# Fitting an antibody to a DUF3489 surface

How do you grip a small helical surface where charged and oily groups sit side by side? Our target, a DUF3489 domain-containing protein from Alphaproteobacteria, presents lysines, aspartates and a histidine around a tryptophan-bearing loop. Covering those polar groups strips away their water, so a binder has to offer them something in return.

Every structure and binding effect I describe is predicted by computation, and none is measured in a laboratory.

Here is the target: MAKTSKAKTKTAQKRKAPAKAKTPGTRANSKQAQLIEMLKRPEGATIDEIVKKFDWQAHTVRGALAGALKKKLGLNVQSEKVEGRGRVYRIKA

And here is our starting antibody Fv: VH: EVKLVESGGGLVKPGGSLKLSCTASGINFEKYWMSWVRQIPEKRLEWVASISVKESAYYPDSVKGRFTISRDNVRNILYLQMSSLRSEDTALYYCARSDPFGYWGQGTLVTVSS VL: DIVMTQAAFSNPVTLGTSASISCRSTKSVLDMFGVTQLYWYLQKPGQSPQLLIYQLSNRASGVPDRFSSSGSGTDFTLRISRVEAEDVGVYYCAQLSDNSATFGGGTKLEIK

The predicted pose of the binder on its target:
């Protein structure tokens, strides 16, 4: 039934394969996921805003953006200067 | 230009109290964690307190319960209230921006002696 | 608690040659993001400490490229190529966490 019925079964298996990338370490995953969600919002975030949101040190935030998200996870982390706000970071699809 | 200037060090008897101050200029003081780090003369560095941007305080076991870090973000002053002082607290006390200790003052000397 | 261990002295070096300073931790220095939170500081005679290296291998502003740092797990090395007289001092490694810091005992660099 499921194997022969529709391309949905193949599509569901494809979706499962991308989901494997979501299973790394639990503690870092939780904090990392919150940061990723913040950066996926259209407004993005500045370093100062991330520091205040999570009560982290700025070097922790910079390491997470450059080292973990961009370099290790390969996320499309971009930044631009926004007048009146400073450098804003976002994750683009 | 960043400048951190510590003050309030001096000679105090064991069991006594002392309050250190650090005046900061040339930085966005309220946007950074601030710390105190001490150095026993010609010996190792020891972190003794940090305070977050939300004013959460953190201490190693060696000083927990005896030292209190605080900050005045209007005047850009970092404080360390020390009590129940012991001879092993004798050290040069540095104020530093914790992010990641890229800026240090010149230190203020605390001597705990009978 | 994490302990950072360094030898108190390096082998004396000849000016213009390379020096290596070792640092060992009792626990992993990775933070919650998997970033290596290993730092190096130099304290020159009569001065406050100055940051040399942050997050394992990044040089702080103004630090010459003859300073480099590497390592993995619990073993770390600061390398100084072409040692100059101004490099004399005590080198500290440190582990920084979200809410604490631990310094090594310092390694004094000596010139022959």
């Amino acid at each position: 039934m499921a194997k022969t019925s529709k391309a949905k079964t193949k599509t569901a298996q494809k979706r499962k394969a991308p989901a494997k990338a979501k299973t790394p370490g639990t503690r870092a995953n939780s904090k990392q996921a919150q940061l990723i969600e913040m950066l996926k919002r259209p407004e993005g975030a500045t370093i100062d805003e991330i520091v205040k949101k999570f009560d982290w040190q700025a070097h922790t935030v910079r390491g997470a953006l450059a080292g973990a998200l961009k370099k290790k996870l390969g996320l499309n982390v971009q930044s631009e200067k926004v007048e009146g706000r400073g450098r804003v970071y976002r994750i683009k699809a | 230009e960043v400048k951190l200037v510590e003050s309030g060090g001096g000679l105090v008897k064991p069991g006594g109290s002392l309050k250190l101050s650090c005046t900061a200029s040339g930085i966005n003081f309220e946007k950074y964690w601030m710390s105190w780090v001490r150095q026993i003369p010609e010996k190792r560095l020891e972190w003794v307190a940090s305070i977050s941007v939300k004013e959460s305080a953190y201490y190693p076991d060696s000083v927990k319960g005896r030292f209190t870090i605080s900050r005045d973000n209007v005047r850009n002053i970092l404080y360390l209230q020390m009590s129940s002082l012991r001879s092993e607290d004798t050290a040069l006390y540095y104020c530093a921006r914790s992010d990641p200790f890229g800026y240090w003052g010149q230190g203020t000397l605390v001597t705990v002696s009978s | 608690d994490i302990v950072m261990t360094q030898a108190a002295f390096s082998n004396p070096v000849t000016l213009g040659t390379s020096a290596s300073i070792s640092c060992r931790s009792t626990k992993s220095v990775l933070d919650m993001f998997g970033v290596t939170q290993l730092y190096w500081y130099l304290q020159k005679p009569g001065q406050s400490p100055q940051l040399l290296i942050y997050q394992l291998s990044n040089r702080a502003s103004g630090v010459p490229d003859r300073f480099s740092s590497s390592g993995s797990g619990t073993d770390f090395t600061l390398r100084i190529s072409r040692v100059e007289a101004e490099d004399v001092g005590v080198y500290y490694c440190a582990q920084l966490s979200d809410n604490s810091a631990t310094f090594g005992g310092g390694t004094k660099l000596e010139i022959k």

Numbering runs sequentially along each chain. Antibody residues carry VH or VL, and all others belong to the target. Each mutant is built on the best design so far, which I call the baseline.

## The light-chain edge and the heavy-chain center

We begin with VL aspartate 31 to asparagine and VL valine 35 to proline, both in CDR-L1. The aspartate has no lasting target contact, while the valine rests against Gly63. The modeled complex suggests that the pair leaves binding about the same, so the baseline stays.

Neither new residue settles against the target. Elsewhere, some contacts with His59 disappear while hydrogen bonds form to Lys53, Asp55 and His59, so gains may offset losses.

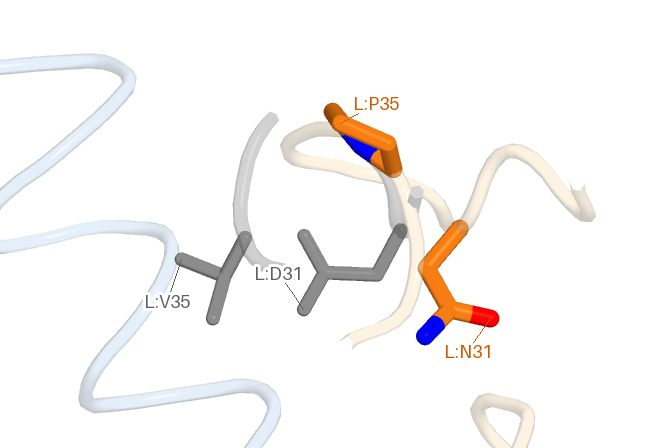
VL valine 35 to proline and aspartate 31 to asparagine, with the old binder laid onto the new pose, show old side chains in gray and new in orange, while target residues, blue in other close-ups, are too distant to draw. Only one of the repeated predictions is pictured each time, with dashes for its possible hydrogen bonds; the text counts only contacts that most of the models share.

Next come VH tyrosine 32 to tryptophan in CDR-H1 and VH aspartate 99 to asparagine in CDR-H3. The tyrosine grazes Ala58, and the aspartate grazes Gln57, Ala58 and His59. With these introduced, predicted affinity falls sharply, and we keep neither.

The mutant has no reliable placement, so contacts cannot explain the loss. The larger ring may crowd the interface, but either change could be responsible.

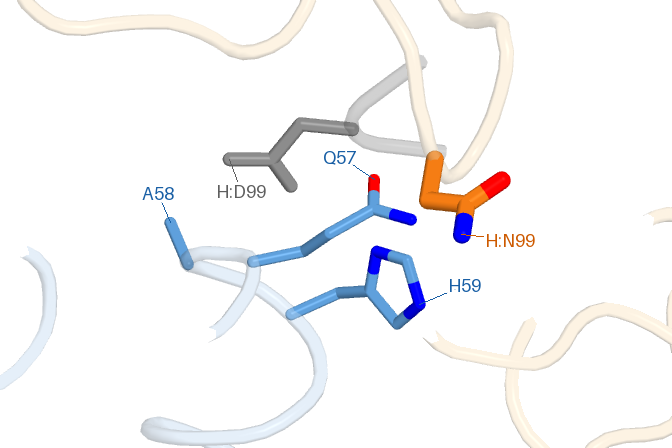
VH aspartate 99 to asparagine is laid onto the earlier pose, beside Gln57, Ala58 and His59.

Now take VH tryptophan 33 to lysine with VH aspartate 99 to phenylalanine. The tryptophan lies across Asp55, Trp56 and Gln57 and hydrogen-bonds to the Trp56 backbone, while the aspartate skims Gln57 through His59. Per the model, binding moves steeply downward, and the baseline stands.

Again, no trustworthy pose emerges. A flexible lysine probably replaces a broad ring poorly, though the bulky phenylalanine may also hurt.

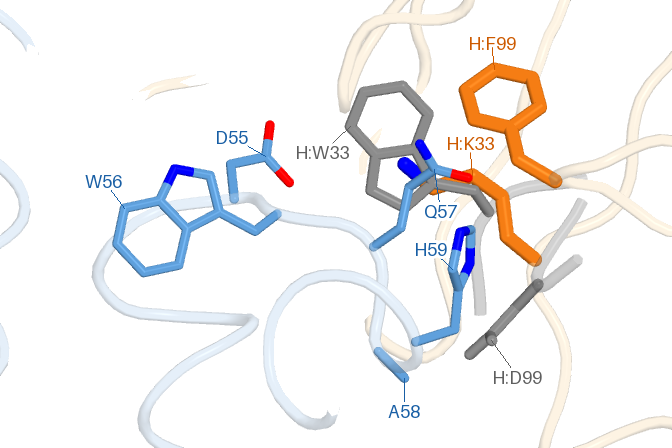
VH tryptophan 33 to lysine and aspartate 99 to phenylalanine appear with Asp55 through His59.

## CDR-L1 and its neighbors

Consider VH serine 56 to lysine in CDR-H2 with VL methionine 32 to phenylalanine. The serine only brushes Asp55, and the methionine sits against Ala28 and Trp56. For this mutant, the predicted strength of binding grows, and both changes enter the baseline.

The lysine remains peripheral. The phenylalanine lies against target Lys31, as VL Phe33 now does too, and hydrogen bonds appear from VH Lys54 to Lys53 and from VH Ser98 to His59. Rings covering a lysine's hydrocarbon stem could explain the gain, but this mutant cannot separate the changes.

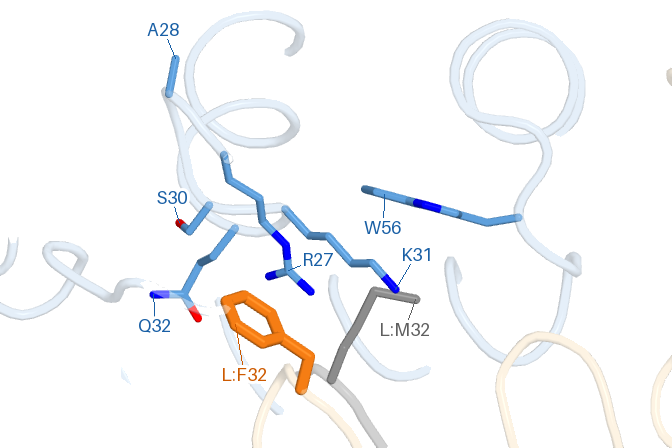
VL methionine 32 to phenylalanine is shown with target residues including Ala28, Lys31 and Trp56.

Farther along CDR-L1, we change VL glutamine 37 to glutamate. The glutamine makes only glancing contact with His59 and Thr60. Set against the baseline, this mutant is a stronger predicted binder, and we carry it forward.

The glutamate's contacts are just as faint, so they don't explain the result. A negative charge may simply suit this lysine-rich target.

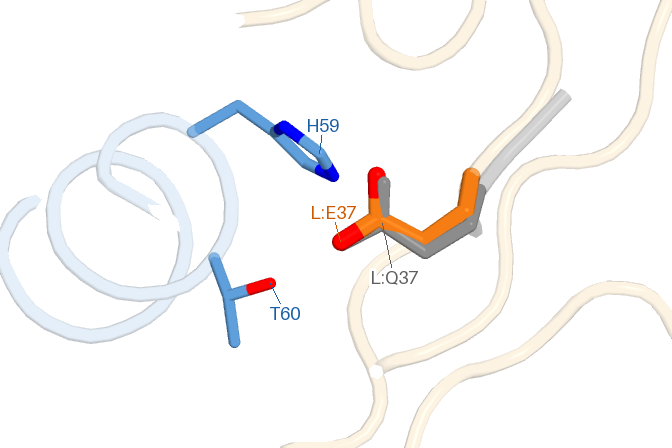
VL glutamine 37 to glutamate is shown near His59 and Thr60.

What about VL phenylalanine 32 to aspartate? In this baseline, the ring leans on Asn29 and Lys31. The modeled complex suggests essentially unchanged binding, so phenylalanine stays.

The aspartate still lies against Lys31 and adds a salt bridge to it. Pairing with the lysine's charge apparently serves about as well as covering its stem with a ring.

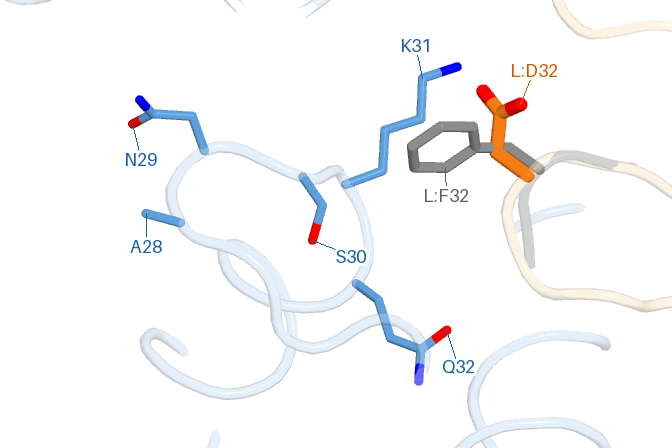
VL phenylalanine 32 to aspartate appears alongside Ala28 through Gln32.

We now pair VL valine 35 to threonine with VL serine 97 to phenylalanine in CDR-L3. The valine meets Gly63, and the serine lightly touches Gln57 and His59. With both introduced, computed affinity holds steady, and we adopt neither.

The threonine only skims Gly63 and Ala64, and the phenylalanine hardly reaches Gln57. The added ring seems to find little surface to cover.

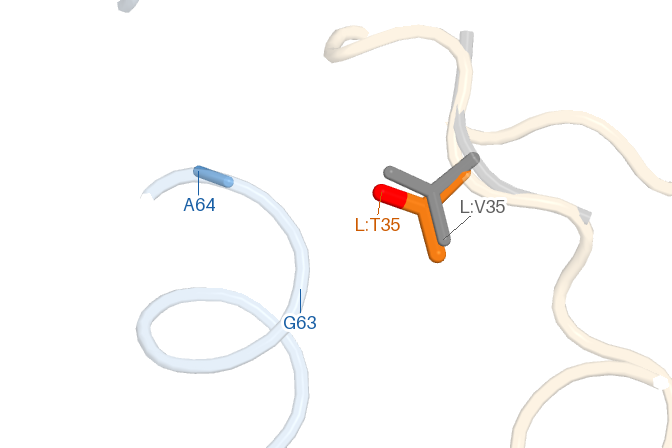
VL valine 35 to threonine is shown by Gly63 and Ala64, with the old binder laid onto the new pose.

## Around the target's central loop

The next mutant combines VH aspartate 99 to serine with VL valine 35 to threonine. The aspartate now contacts Ala58 and forms a salt bridge with Arg62, while the valine still meets Gly63. Per the model, binding moves neither up nor down, and the baseline is unchanged.

The serine nestles against Gln57 through His59, hydrogen-bonding to Ala58 and His59. The threonine again makes little contact, and VH Pro100 leaves His59. The new hydrogen bonds may compensate for the lost salt bridge.

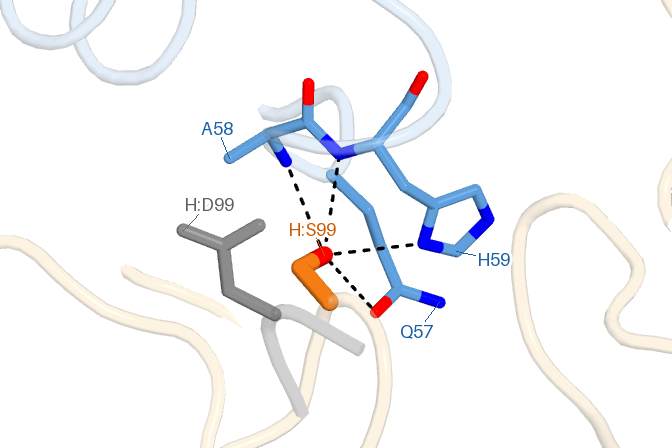
VH aspartate 99 to serine is shown with Gln57, Ala58 and His59, with the old binder laid onto the new pose.

Now try VH lysine 56 to proline and VL aspartate 98 to isoleucine. The lysine brushes Asp55. The aspartate, in CDR-L3, forms a salt bridge with target Lys31 and bonds to Gln57 through its backbone. Here the predicted strength of binding shrinks greatly, and we discard the pair.

The isoleucine keeps the backbone bond and touches Trp56, but cannot pair with a charge. That may be costly, although proline, still just brushing Asp55, could also strain CDR-H2.

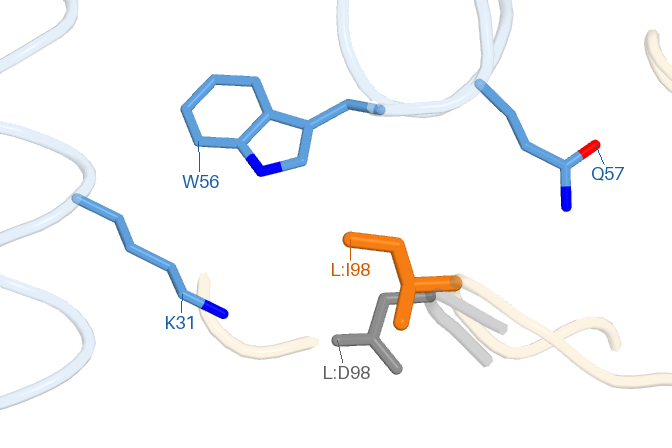
VL aspartate 98 to isoleucine appears with target Lys31, Trp56 and Gln57.

Next are VH lysine 54 to glutamine and VH proline 100 to tyrosine. The lysine bonds to the Lys53 backbone and meets Asp55 through packing and a backbone hydrogen bond. The proline rests on His59. This mutant is predicted to be a stronger binder, and it becomes our baseline.

The glutamine keeps the Asp55 contacts and bonds to the Lys52 backbone instead. The tyrosine spans His59 and Arg62, and its backbone bonds to His59. Broader packing could help, as could removing a positive charge beside target lysines.

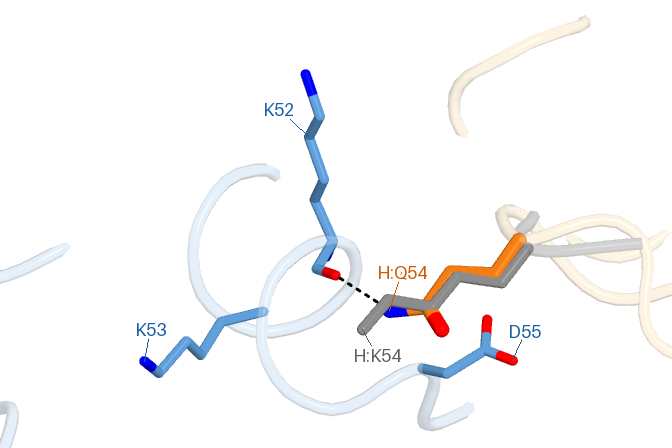
VH lysine 54 to glutamine is shown beside Lys52, Lys53 and Asp55.

We then change VH lysine 56 to serine, restoring the original residue where lysine only grazes Asp55. The modeled complex suggests no real change in binding, so lysine remains.

The serine is equally marginal. This points to VL Phe32 as the likelier source of the gain when the two arrived together.

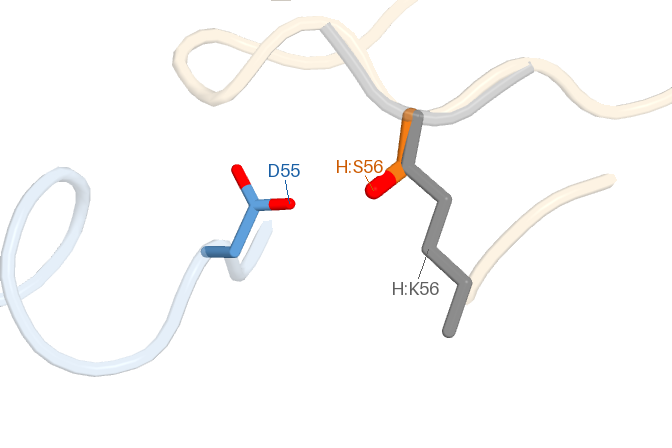
VH lysine 56 to serine is shown near Asp55.

Take VH tryptophan 33 to arginine with VH glutamine 54 to asparagine. The tryptophan covers Asp55 through Gln57, and the glutamine engages Lys52 and Asp55. With these introduced, predicted affinity falls, and we keep the baseline.

The arginine reaches Gln57 and the Asp55 backbone but loses Trp56, while the asparagine bonds to Lys52 and Asp55. Hydrogen bonds appear elsewhere, but VH Val53 and VH Tyr100 lose theirs. The new polar contacts may not make up for the missing ring, though the shorter asparagine could contribute.

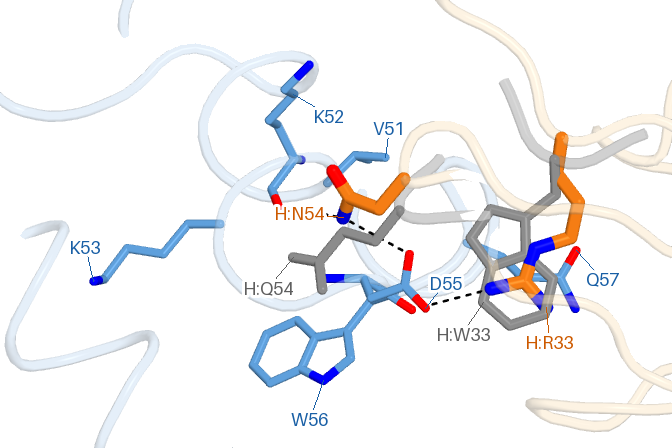
VH tryptophan 33 to arginine and glutamine 54 to asparagine appear with Val51 through Lys53 and Asp55 through Gln57.

## CDR-L1 and the approach to His59

Here we have VH serine 98 to tyrosine and VL phenylalanine 32 to asparagine. The serine's backbone bonds to His59, and the phenylalanine lies against Ser30 and Lys31. Per the model, binding moves far downward, so neither is retained.

The tyrosine presses on Gln57 and His59 without that bond, and VH Tyr100 loses Arg62. The asparagine keeps only Lys31. Extra bulk may displace CDR-H3, but we cannot apportion the loss.

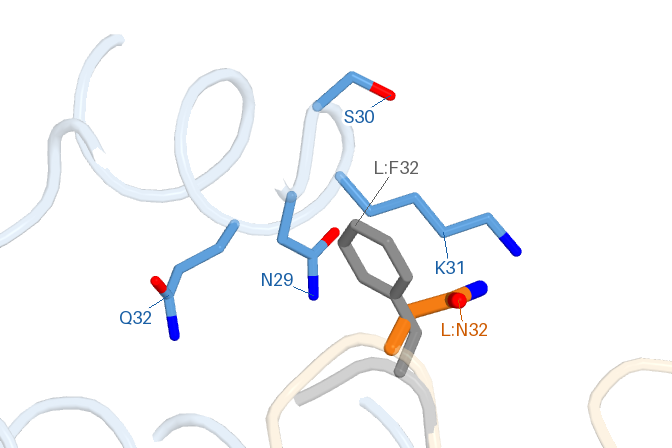
VL phenylalanine 32 to asparagine is shown with Asn29 through Gln32.

Consider VL aspartate 31 to glycine and VL phenylalanine 32 to tyrosine. The aspartate just reaches Thr60, and the ring covers Ser30 and Lys31. For this mutant, computed binding strength shrinks sharply, and the baseline holds.

Neither replacement maintains target contact. VL Phe33 trades Leu35 for Ala68, and VH Tyr100 loses its bond to His59. Glycine may loosen the loop, or the added hydroxyl may fit poorly.

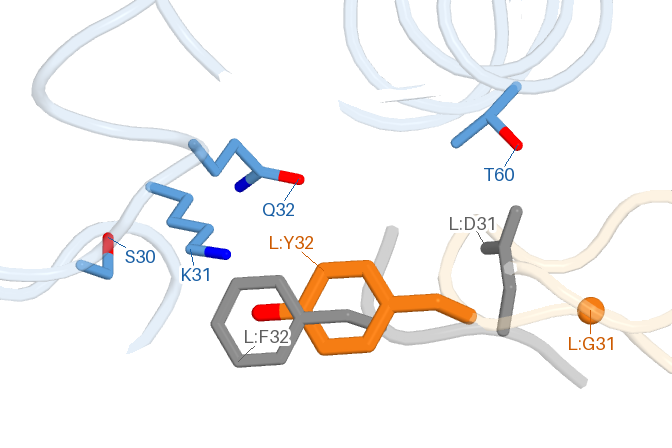
VL phenylalanine 32 to tyrosine and aspartate 31 to glycine appear with target Ser30, Lys31, Gln32 and Thr60.

Now come VL glycine 34 to glutamate and VL leucine 96 to histidine. The glycine's backbone bonds to Lys72, and the leucine, in CDR-L3, skims His59. Set against the baseline, this is an equivalent predicted binder, and we leave it aside.

The glutamate preserves the backbone bond, which needs no particular side chain, and the histidine stays marginal. VL Asp98 loses its links to Lys31 and Gln57, suggesting that they are not always essential.

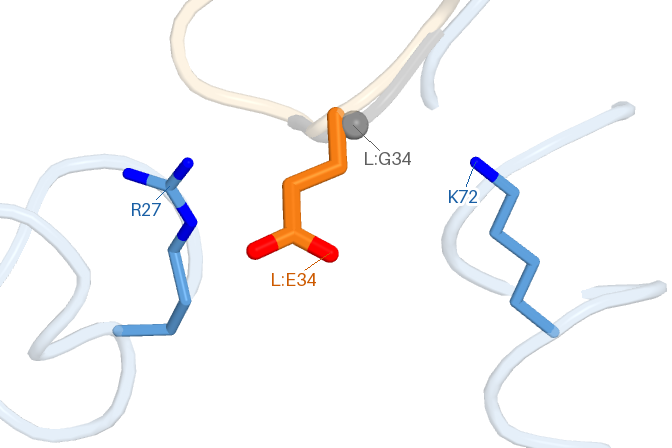
VL glycine 34 to glutamate is shown with Arg27 and Lys72.

## The whole interface

The best design carries VH Gln54, VH Lys56, VH Tyr100, VL Phe32 and VL Glu37. It has a confidently modeled interface and is predicted to bind far better than the start.

Its sequence is: VH: EVKLVESGGGLVKPGGSLKLSCTASGINFEKYWMSWVRQIPEKRLEWVASISVQEKAYYPDSVKGRFTISRDNVRNILYLQMSSLRSEDTALYYCARSDYFGYWGQGTLVTVSS VL: DIVMTQAAFSNPVTLGTSASISCRSTKSVLDFFGVTELYWYLQKPGQSPQLLIYQLSNRASGVPDRFSSSGSGTDFTLRISRVEAEDVGVYYCAQLSDNSATFGGGTKLEIK

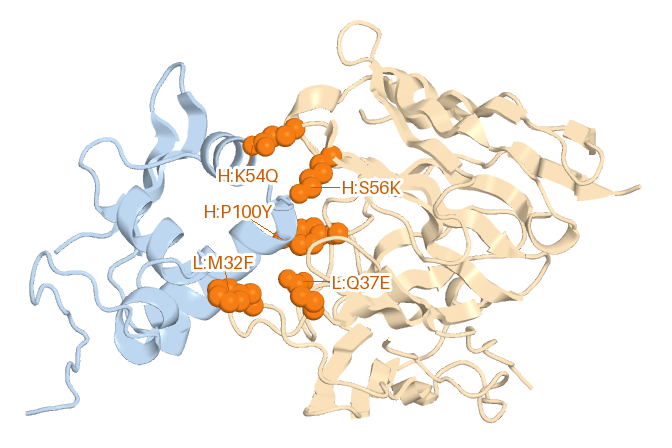
The whole complex shows the target in pale blue, the binder in pale orange, and side chains that differ from the start as orange spheres.

So what does this target want? At the center, the predictions favor a broad tryptophan at VH 33 across Asp55 through Gln57, with CDR-H2 hydrogen bonds around Asp55. They favor neutral glutamine at VH 54 together with tyrosine at VH 100 over His59 and Arg62. Nearby, they keep a small serine at VH 98 and accept aspartate or serine at VH 99.

On the flanks, VH Lys31 pairs with Asp48, and VL Phe33 covers the patch around Leu35, Trp56 and Ala64. The predictions favor glutamate at VL 37 and either phenylalanine or aspartate at VL 32 to meet target Lys31.

They argue against long positive side chains at VH 33, bulky rings at VH 98 or 99, proline at VH 56, glycine at VL 31 and isoleucine at VL 98. Tryptophan at VH 32 with asparagine at VH 99 also fares badly, as do the mutants carrying asparagine or tyrosine at VL 32. All these warnings come from paired changes, so each remains tentative for any single position.